Designing a minibinder for the MlrC N-terminal domain

The target is the Microcystin LR degradation protein MlrC N-terminal domain-containing protein, possibly a single domain of it.

Target sequence: MKVMIARLNHETNTFSPVPTPLAAFGNDGPAFGAQAYEDNKGKRTAMSAFIDLAEANGASLVTPVSATAYPSGRVDAAAYRTLCDAIVAGARGCGAILLDLHGAMAVESTDDGEGDLLERLRQQTPDVPIAVALDLHGNVTPKMMANADVIVSFKTYPHVDMYETGEHAGRSQFGWLNGGPRPAPCAMP

Starting binder: SYLEGLFLMLRRPNGEIKILEIVRVDRSDPDDPKYSVYDSVTDETVVVDAAEAERIIEEFINN

Here is the predicted structure of the unmutated complex.
Amino acid sequence: MKVMIARLNHETNTFSPVPTPLAAFGNDGPAFGAQAYEDNKGKRTAMSAFIDLAEANGASLVTPVSATAYPSGRVDAAAYRTLCDAIVAGARGCGAILLDLHGAMAVESTDDGEGDLLERLRQQTPDVPIAVALDLHGNVTPKMMANADVIVSFKTYPHVDMYETGEHAGRSQFGWLNGGPRPAPCAMP
Amino acid sequence: SYLEGLFLMLRRPNGEIKILEIVRVDRSDPDDPKYSVYDSVTDETVVVDAAEAERIIEEFINN
Repeated sequence: MKVMIARLNHETNTFSPVPTPLAAFGNDGPAFGAQAYEDNKGKRTAMSAFIDLAEANGASLVTPVSATAYPSGRVDAAAYRTLCDAIVAGARGCGAILLDLHGAMAVESTDDGEGDLLERLRQQTPDVPIAVALDLHGNVTPKMMANADVIVSFKTYPHVDMYETGEHAGRSQFGWLNGGPRPAPCAMP
Repeated sequence: SYLEGLFLMLRRPNGEIKILEIVRVDRSDPDDPKYSVYDSVTDETVVVDAAEAERIIEEFINN
């Protein structure tokens, strides 16, 4: 089975007038493809946990984007479109989607950057399960809940590291994929 | 495993959303911490030990 794993992580400070351009997502912009995999394999991100779980389950991986920016102002609309277009394209032909998101990313055009991405993915691939790991400062919006199948976060001090958040989200999704109950709720009383 | 502060949302096969949340941990007895576990299906919070919290979470995921 082919699994798409991506990271798009930015906490927006809406009081900052300084926009967040594409180049701010990493040392020299975002990582794509194999570089996104290499930047996260063996690390402590939620994407790292997703990679480990997918590989342990014998999945082939698609890693279209790894993009992280320090807290700053709203993301440029063009930057957001570039990152989201790559993620949405990477999901084609995959049997599962796992996303390492923040939960507080605002864009020039929307206050719910994560929700809008999830809505696009759900619309393109309505039958593909979507699992999300969020940062502790992230918010779960109604749009996110409507367009994902698993959402996990930890909201305490001291912080649980993000790898553990990814583990919970990933185990929930792979438990389902590995032959969890096949529901037929309409079939029997 | 470390469960403090867990928020877990799952979409059920019928499309309904269920939420489980660890809303409090009481460590007044450090050898036996107690977890307040909220389950949106029952709309109840129960106070349980670590082993029972793990069992509740596992059952929540599998149902």

Every structure and binding effect described here is a computer prediction, not a measurement.

Round 1. What does N14D do to the starting binder, our first parent (the best design so far)? N14 sits in a loop with no lasting target contact. Result: predicted affinity is essentially unchanged, and the parent stays. D14 also makes no lasting contact, so its charge probably goes unnoticed.

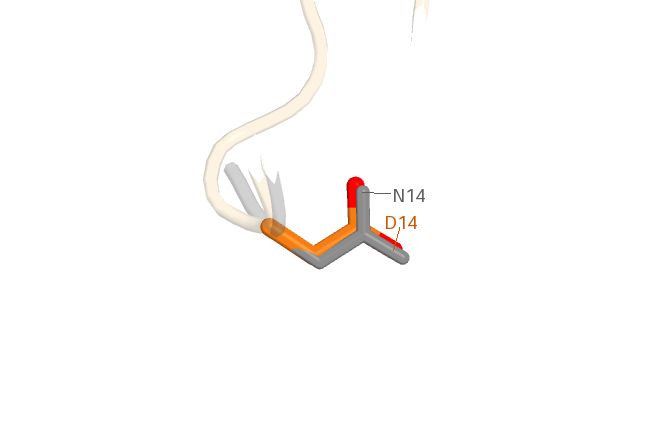
N14D, with the old side chain gray and the new one orange; target residues are blue in close-ups, but none is near enough to appear here. Throughout, dashed lines are the polar contacts of just the one model drawn; some don't hold up in repeat predictions, and the text doesn't count them.

Round 2. How does L8F+R11A fare? Both sites lie on the binder's first strand. L8 grazes target V150, I151, V152 and S172. R11, though near the like-charged target R122, hydrogen-bonds to the backbone of M145, A146 and A148 and pairs its own backbone with D149. Result: predicted affinity falls, and both mutations are dropped. No reliable binding pose emerges. Alanine cannot make arginine's side-chain hydrogen bonds, a plausible cause, though F8 may contribute.

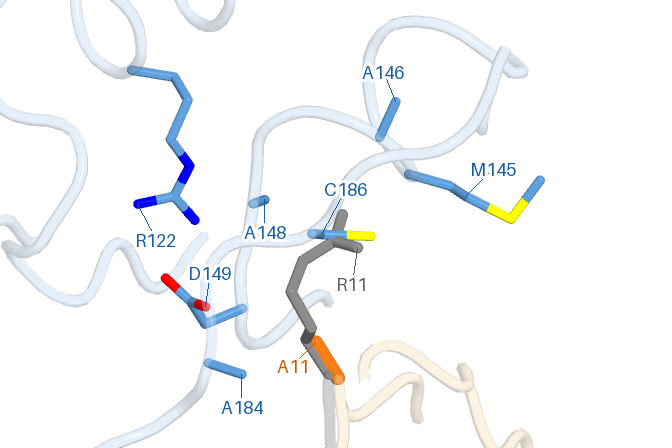
R11A, with target R122, M145, A146, A148 and D149.

Round 3. What follows from L10N? L10, on the first strand, rests against target V150. Result: the modelled interaction gets weaker, so leucine stays. The variant cannot be placed with confidence. A short, polar amide is probably a poor partner for valine's hydrocarbon side chain.

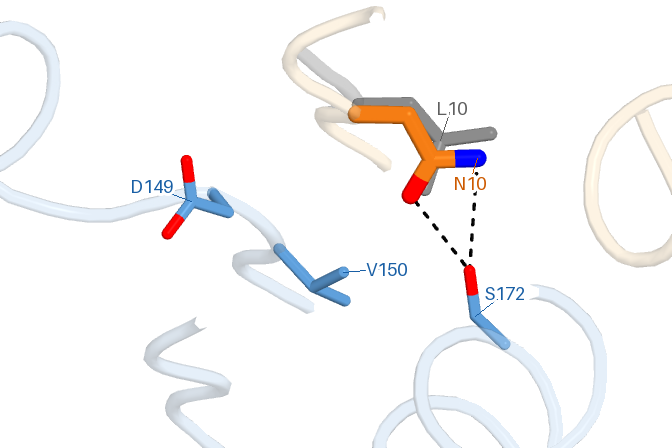
L10N, with target D149, V150 and S172.

Round 4. What about L10M+R12Q? L10 lies against target V150, while R12, further along the strand, has no persistent contact. Result: the pair comes out ahead in the prediction and becomes the parent. The binder shifts, with M10 brushing target D149, V150, S172 and R182, and Q12 brushing R182. Flexible, nonpolar methionine may fit this surface better, but this round cannot separate the mutations.

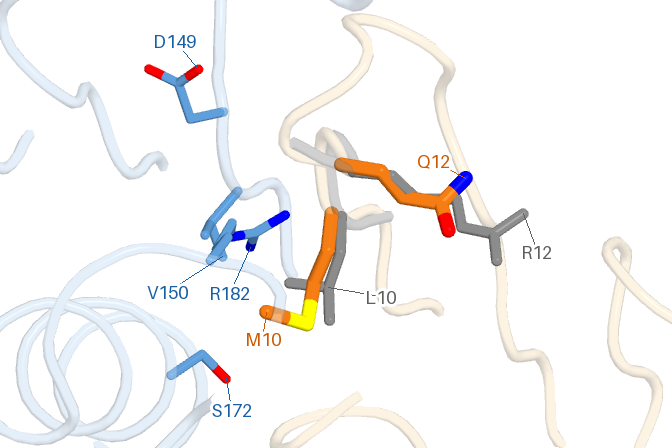
L10M+R12Q, with target D149, V150, S172 and R182.

Round 5. Does Y2F matter? Y2, in the binder's opening loop, only skims target F154. Result: predicted affinity holds about level, and the parent is retained. F2 lies against target E164 instead. The tyrosine hydroxyl seems to contribute little.

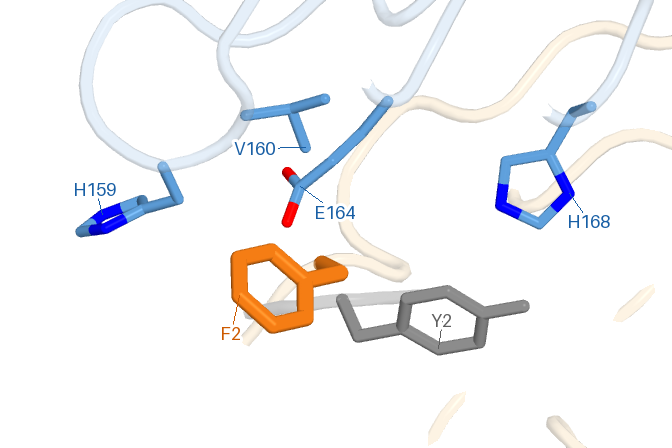
Y2F, with target H159, V160, E164 and H168.

Round 6. What happens with F7L+M9Q? On the first strand, F7 contacts target V140 and I151 and pairs its backbone with S153. M9 contacts target M145, D149, V150 and I151, pairing with I151. Result: predicted affinity falls sharply, and neither mutation is kept. No dependable pose is found. Shrinking one side chain and making the other polar probably uncovers a largely hydrophobic patch, though their separate shares are unknown.

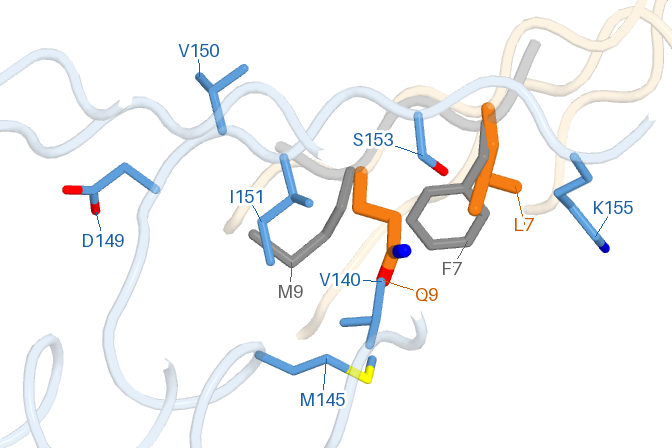
F7L+M9Q, with target V140, M145, V150, I151 and S153.

Round 7. What does the reversal Q12R show? Q12 makes only glancing contact with target R182. Result: the modelled interaction is about as strong as before, so Q12 remains. R12 has no lasting contact. This points to L10M as the main source of the gain in round 4.

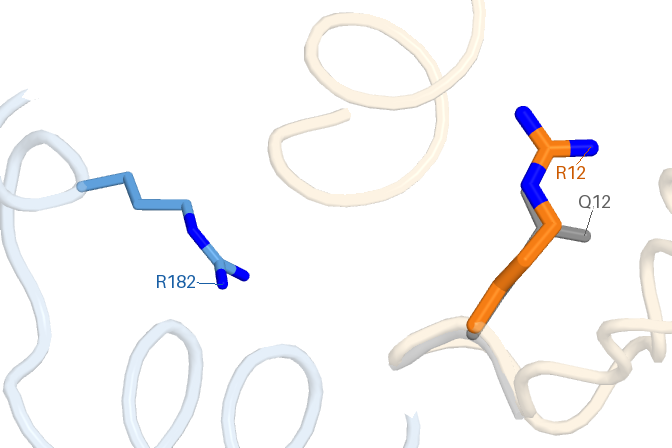
Q12R, with target R182.

Round 8. How does M10Q compare? M10 lightly touches target D149, V150, S172 and R182. Result: the variant comes out behind in the prediction, and methionine stays. The pose moves, and Q10 hydrogen-bonds to target S172. With both asparagine and glutamine trailing, this site appears to prefer a nonpolar side chain, even over one that gains a hydrogen bond.

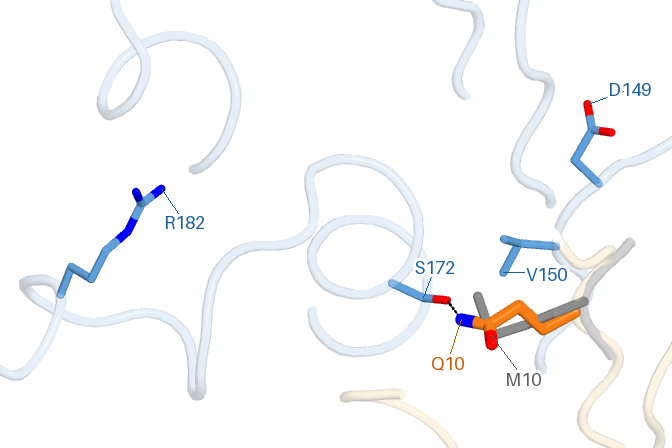
M10Q, with target D149, V150, S172 and R182.

Round 9. What comes of F7Y+L8Y+I19M? F7 sits against target V140 and I151, L8 skims V150, I151 and V152, and I19, on the binder's second strand, skims M145. Result: the modelled interaction weakens, and the parent stands. Y7 keeps target V140 and the S153 pairing but trades I151 for K155. Y8 contacts target V152 and hydrogen-bonds to S172 and the H168 backbone, while M19 still grazes M145. Burying hydroxyls may cost more than the new bonds repay, but no single mutation can be blamed.

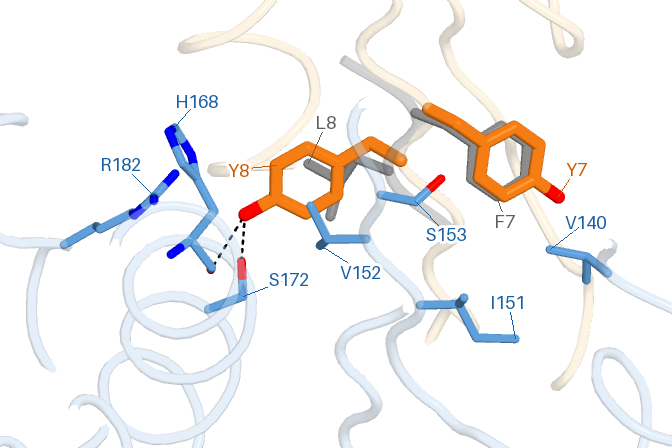
F7Y+L8Y, with target V140, I151, V152, S153, H168 and S172.

Round 10. What is the effect of R11G? In this parent, R11 hydrogen-bonds to the backbone of target M145, A146 and A148, and both pairs with D149 and forms a salt bridge to it. Result: predicted affinity falls steeply, so arginine is retained. The variant has no trustworthy pose. Glycine removes every side-chain interaction and may loosen the strand. Arginine's contacts apparently outweigh any repulsion from target R122.

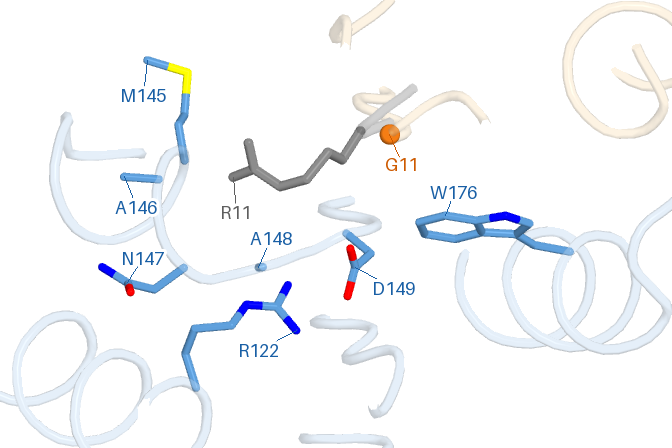
R11G, with target R122, M145, A146, A148 and D149.

Round 11. How does G5F play out? G5, at the start of the first strand, meets target K155 through backbone hydrogen bonding alone. Result: predicted affinity rises, making this the new parent. F5 preserves the pairing and lies against target S153. The pose shifts: binder Y2 now pairs with and rests on target Y157, and binder L3 reaches target F154. The gain may come from the ring, the resettled loop or both.

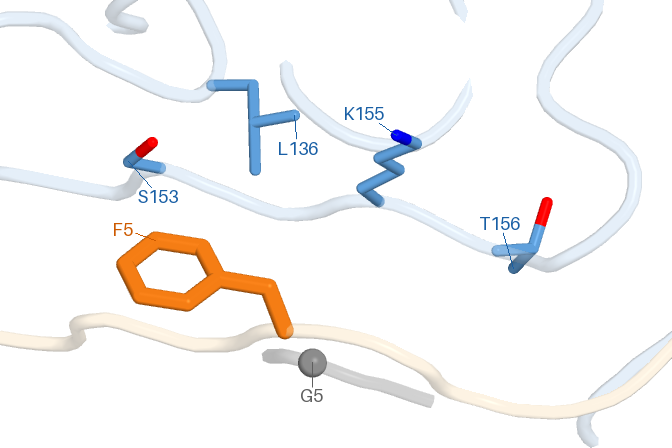
G5F, with target L136, S153, K155 and T156.

Round 12. What do we get from E4W+E54I? E4, in the opening loop, contacts target K155 and Y157, forming a salt bridge and a backbone hydrogen bond with K155. E54, in the binder's helix, has no regular target contact. Result: the variant comes out far behind in the prediction and is discarded. Its pose is uncertain. Replacing the salt bridge with a bulky ring is a likely cause, although I54 could affect the binder's own fold.

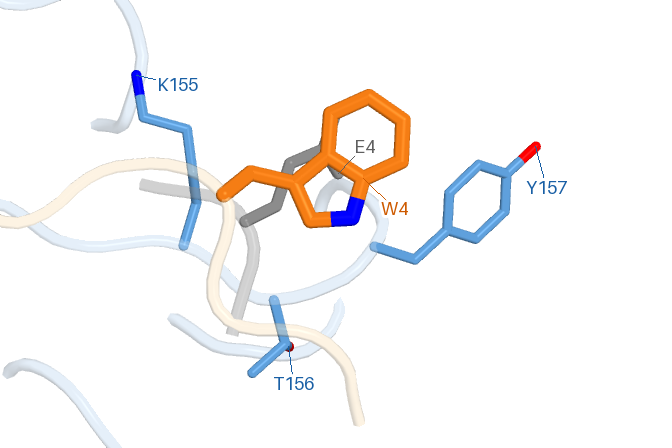
E4W, with target K155, T156 and Y157.

Round 13. What does F7W change? F7 rests on target V140 and I151 while pairing with S153. Result: the modelled interaction gets weaker, and phenylalanine stays. W7 keeps those contacts and adds target M145 and K155, but the binder moves. Binder F5 gains target Y157, while binder Y2 and E4 lose their backbone bonds to Y157 and K155, and L3 leaves F154. The larger ring seems to fit only at the loop's expense.

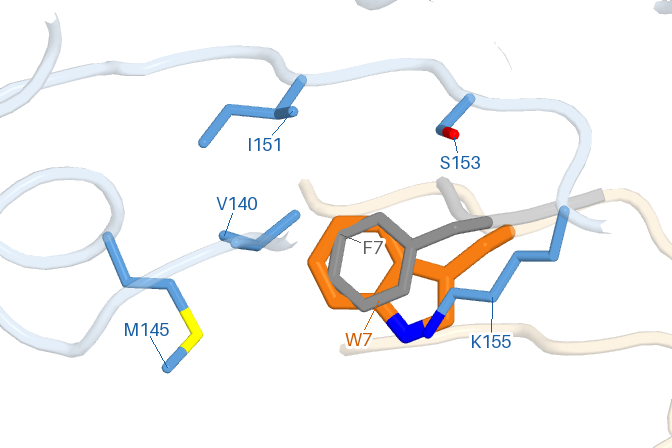
F7W, with target V140, M145, I151, S153 and K155.

Round 14. Does Y2R make a difference? Y2 lies against target Y157 and pairs with its backbone. Result: predicted affinity hardly moves, and the parent is unchanged. R2 keeps the backbone bond without the packing, and binder S1 picks up target T156. As in round 5, the side chain here seems to matter little.

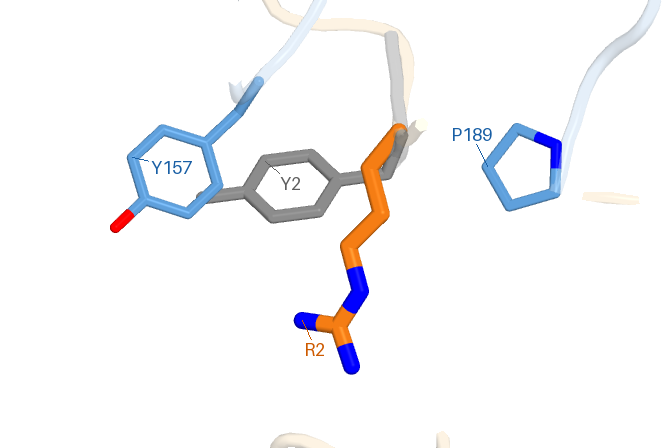
Y2R, with target Y157 and P189.

Round 15. Where does F7Q lead? F7 covers target V140 and I151. Result: the modelled interaction gets much weaker, so F7 remains. No convincing pose is obtained. This single mutation shows how much rests on position 7, probably because a polar amide cannot replace a ring against hydrocarbon side chains.

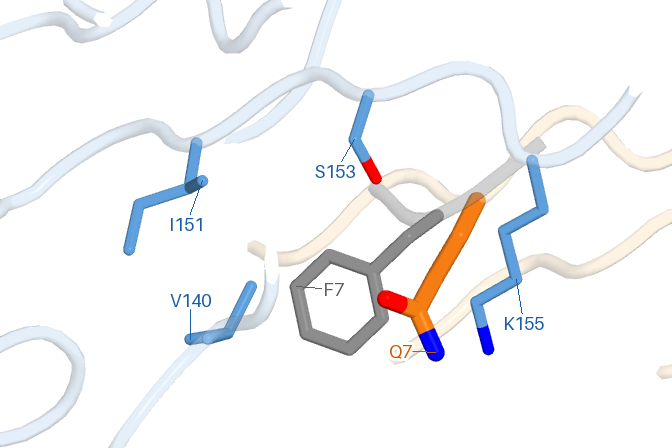
F7Q, with target V140, I151, S153 and K155.

Round 16. How does L3Y+R11L+E58I perform? Loop residue L3 contacts target F154. R11 bonds to target D149 and the backbone of M145, A146 and A148, while helix residue E58 has no lasting target contact. Result: predicted affinity falls a long way, and all three are rejected. The binder's placement is unreliable. Leucine lacks arginine's charge and hydrogen-bond donors, which fits round 10, though the other mutations may share responsibility.

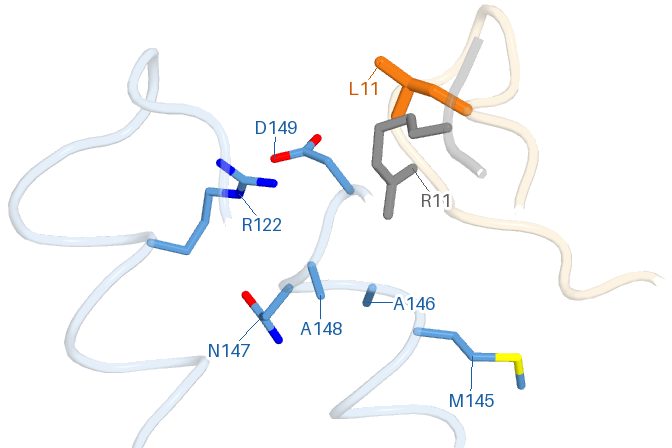
R11L superimposed on the parent's pose, with target R122, M145, A146, A148 and D149.

Round 17. What results from Y2R+F5G+I17P? Y2 contacts and pairs with target Y157. F5 touches target S153 and pairs with K155, and I17, on the second strand, rests on M145. Result: this combination comes out ahead in the prediction and becomes the parent. In a shifted pose, R2 lies against target F154, G5 keeps the K155 pairing, and binder F7 gains K155. P17 has no lasting contact, binder L3 leaves target F154, and binder E4 loses its packing and backbone bond with K155. These contacts do not explain the gain. Y2R alone was neutral and F5G undoes an earlier improvement, so I17P or the combination may be responsible.

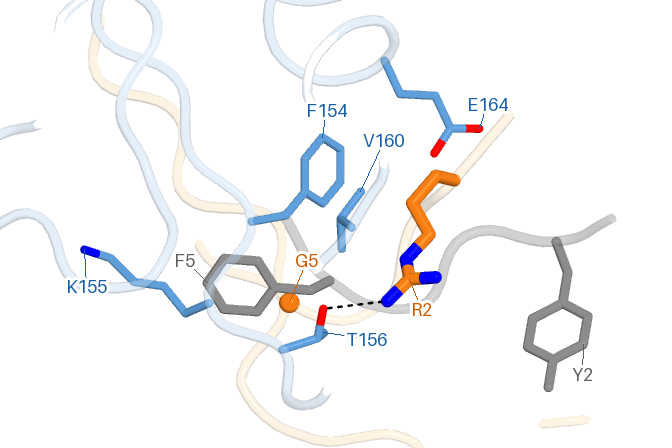
Y2R+F5G, with the earlier binder superimposed on the variant's pose, beside target F154, K155, T156, V160 and E164.

Round 18. What about F7K+L8R? F7 contacts target V140 and K155 and pairs with S153, while L8 grazes target V150, I151, V152 and S172. Result: the modelled interaction gets far weaker, and the parent stays. No credible pose remains. Both mutations put positive charge against a mostly nonpolar surface, and K7 may also be repelled by target K155.

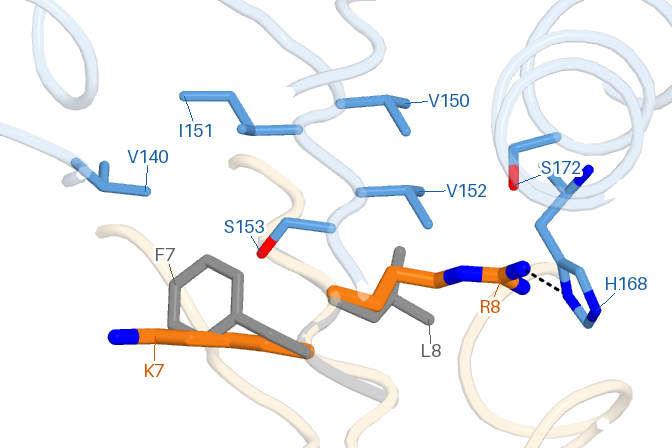
F7K+L8R, with target V140, V150, I151, V152, S153 and S172.

The best design overall comes from round 17 and carries Y2R+L10M+R12Q+I17P, with position 5 back to glycine. Its predicted affinity is far above that of the starting binder, and its interface is modelled with confidence.

Final binder: SRLEGLFLMMRQPNGEPKILEIVRVDRSDPDDPKYSVYDSVTDETVVVDAAEAERIIEEFINN

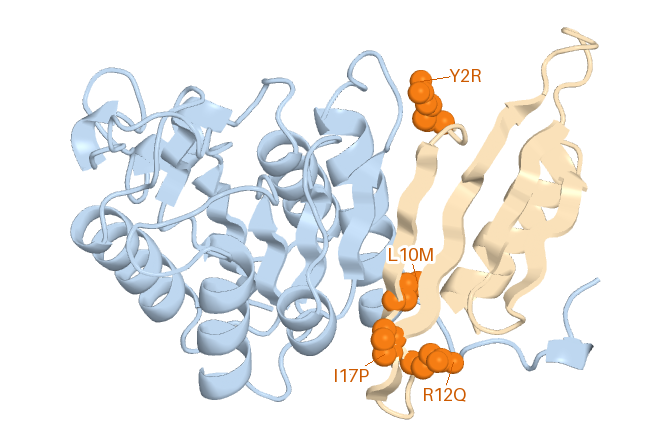
The final complex, with the target pale blue, the binder pale orange and side chains that differ from the start shown as orange spheres.

What does this target want? The predictions favor a binder strand running along target residues 149 to 155, with binder positions 5, 7, 9 and 11 pairing backbones with K155, S153, I151 and D149. Position 7 does best with phenylalanine against target V140. Position 11 does best with arginine, which bridges to target D149 and bonds to the backbone of M145 and A148. Position 10 favors nonpolar methionine, which ends up against target W176.

Binder M9 covers target M145, A148 and I151, L6 lies on F154, and I19 lies on M145. Hydrophobic side chains look suitable at all three, though none was tested alone. Binder positions 2, 12 and 14 tolerate the changes tried, while the choice at position 5 seems to depend on the rest of the design.

The predictions argue against replacing R11, putting polar or larger side chains at position 7, and placing amides at position 10. Bulky or charged residues at position 8, glutamine at 9 and tryptophan at 4 also call for caution, though they were tried only in combinations. Extra contacts or hydrogen bonds do not by themselves ensure higher predicted affinity.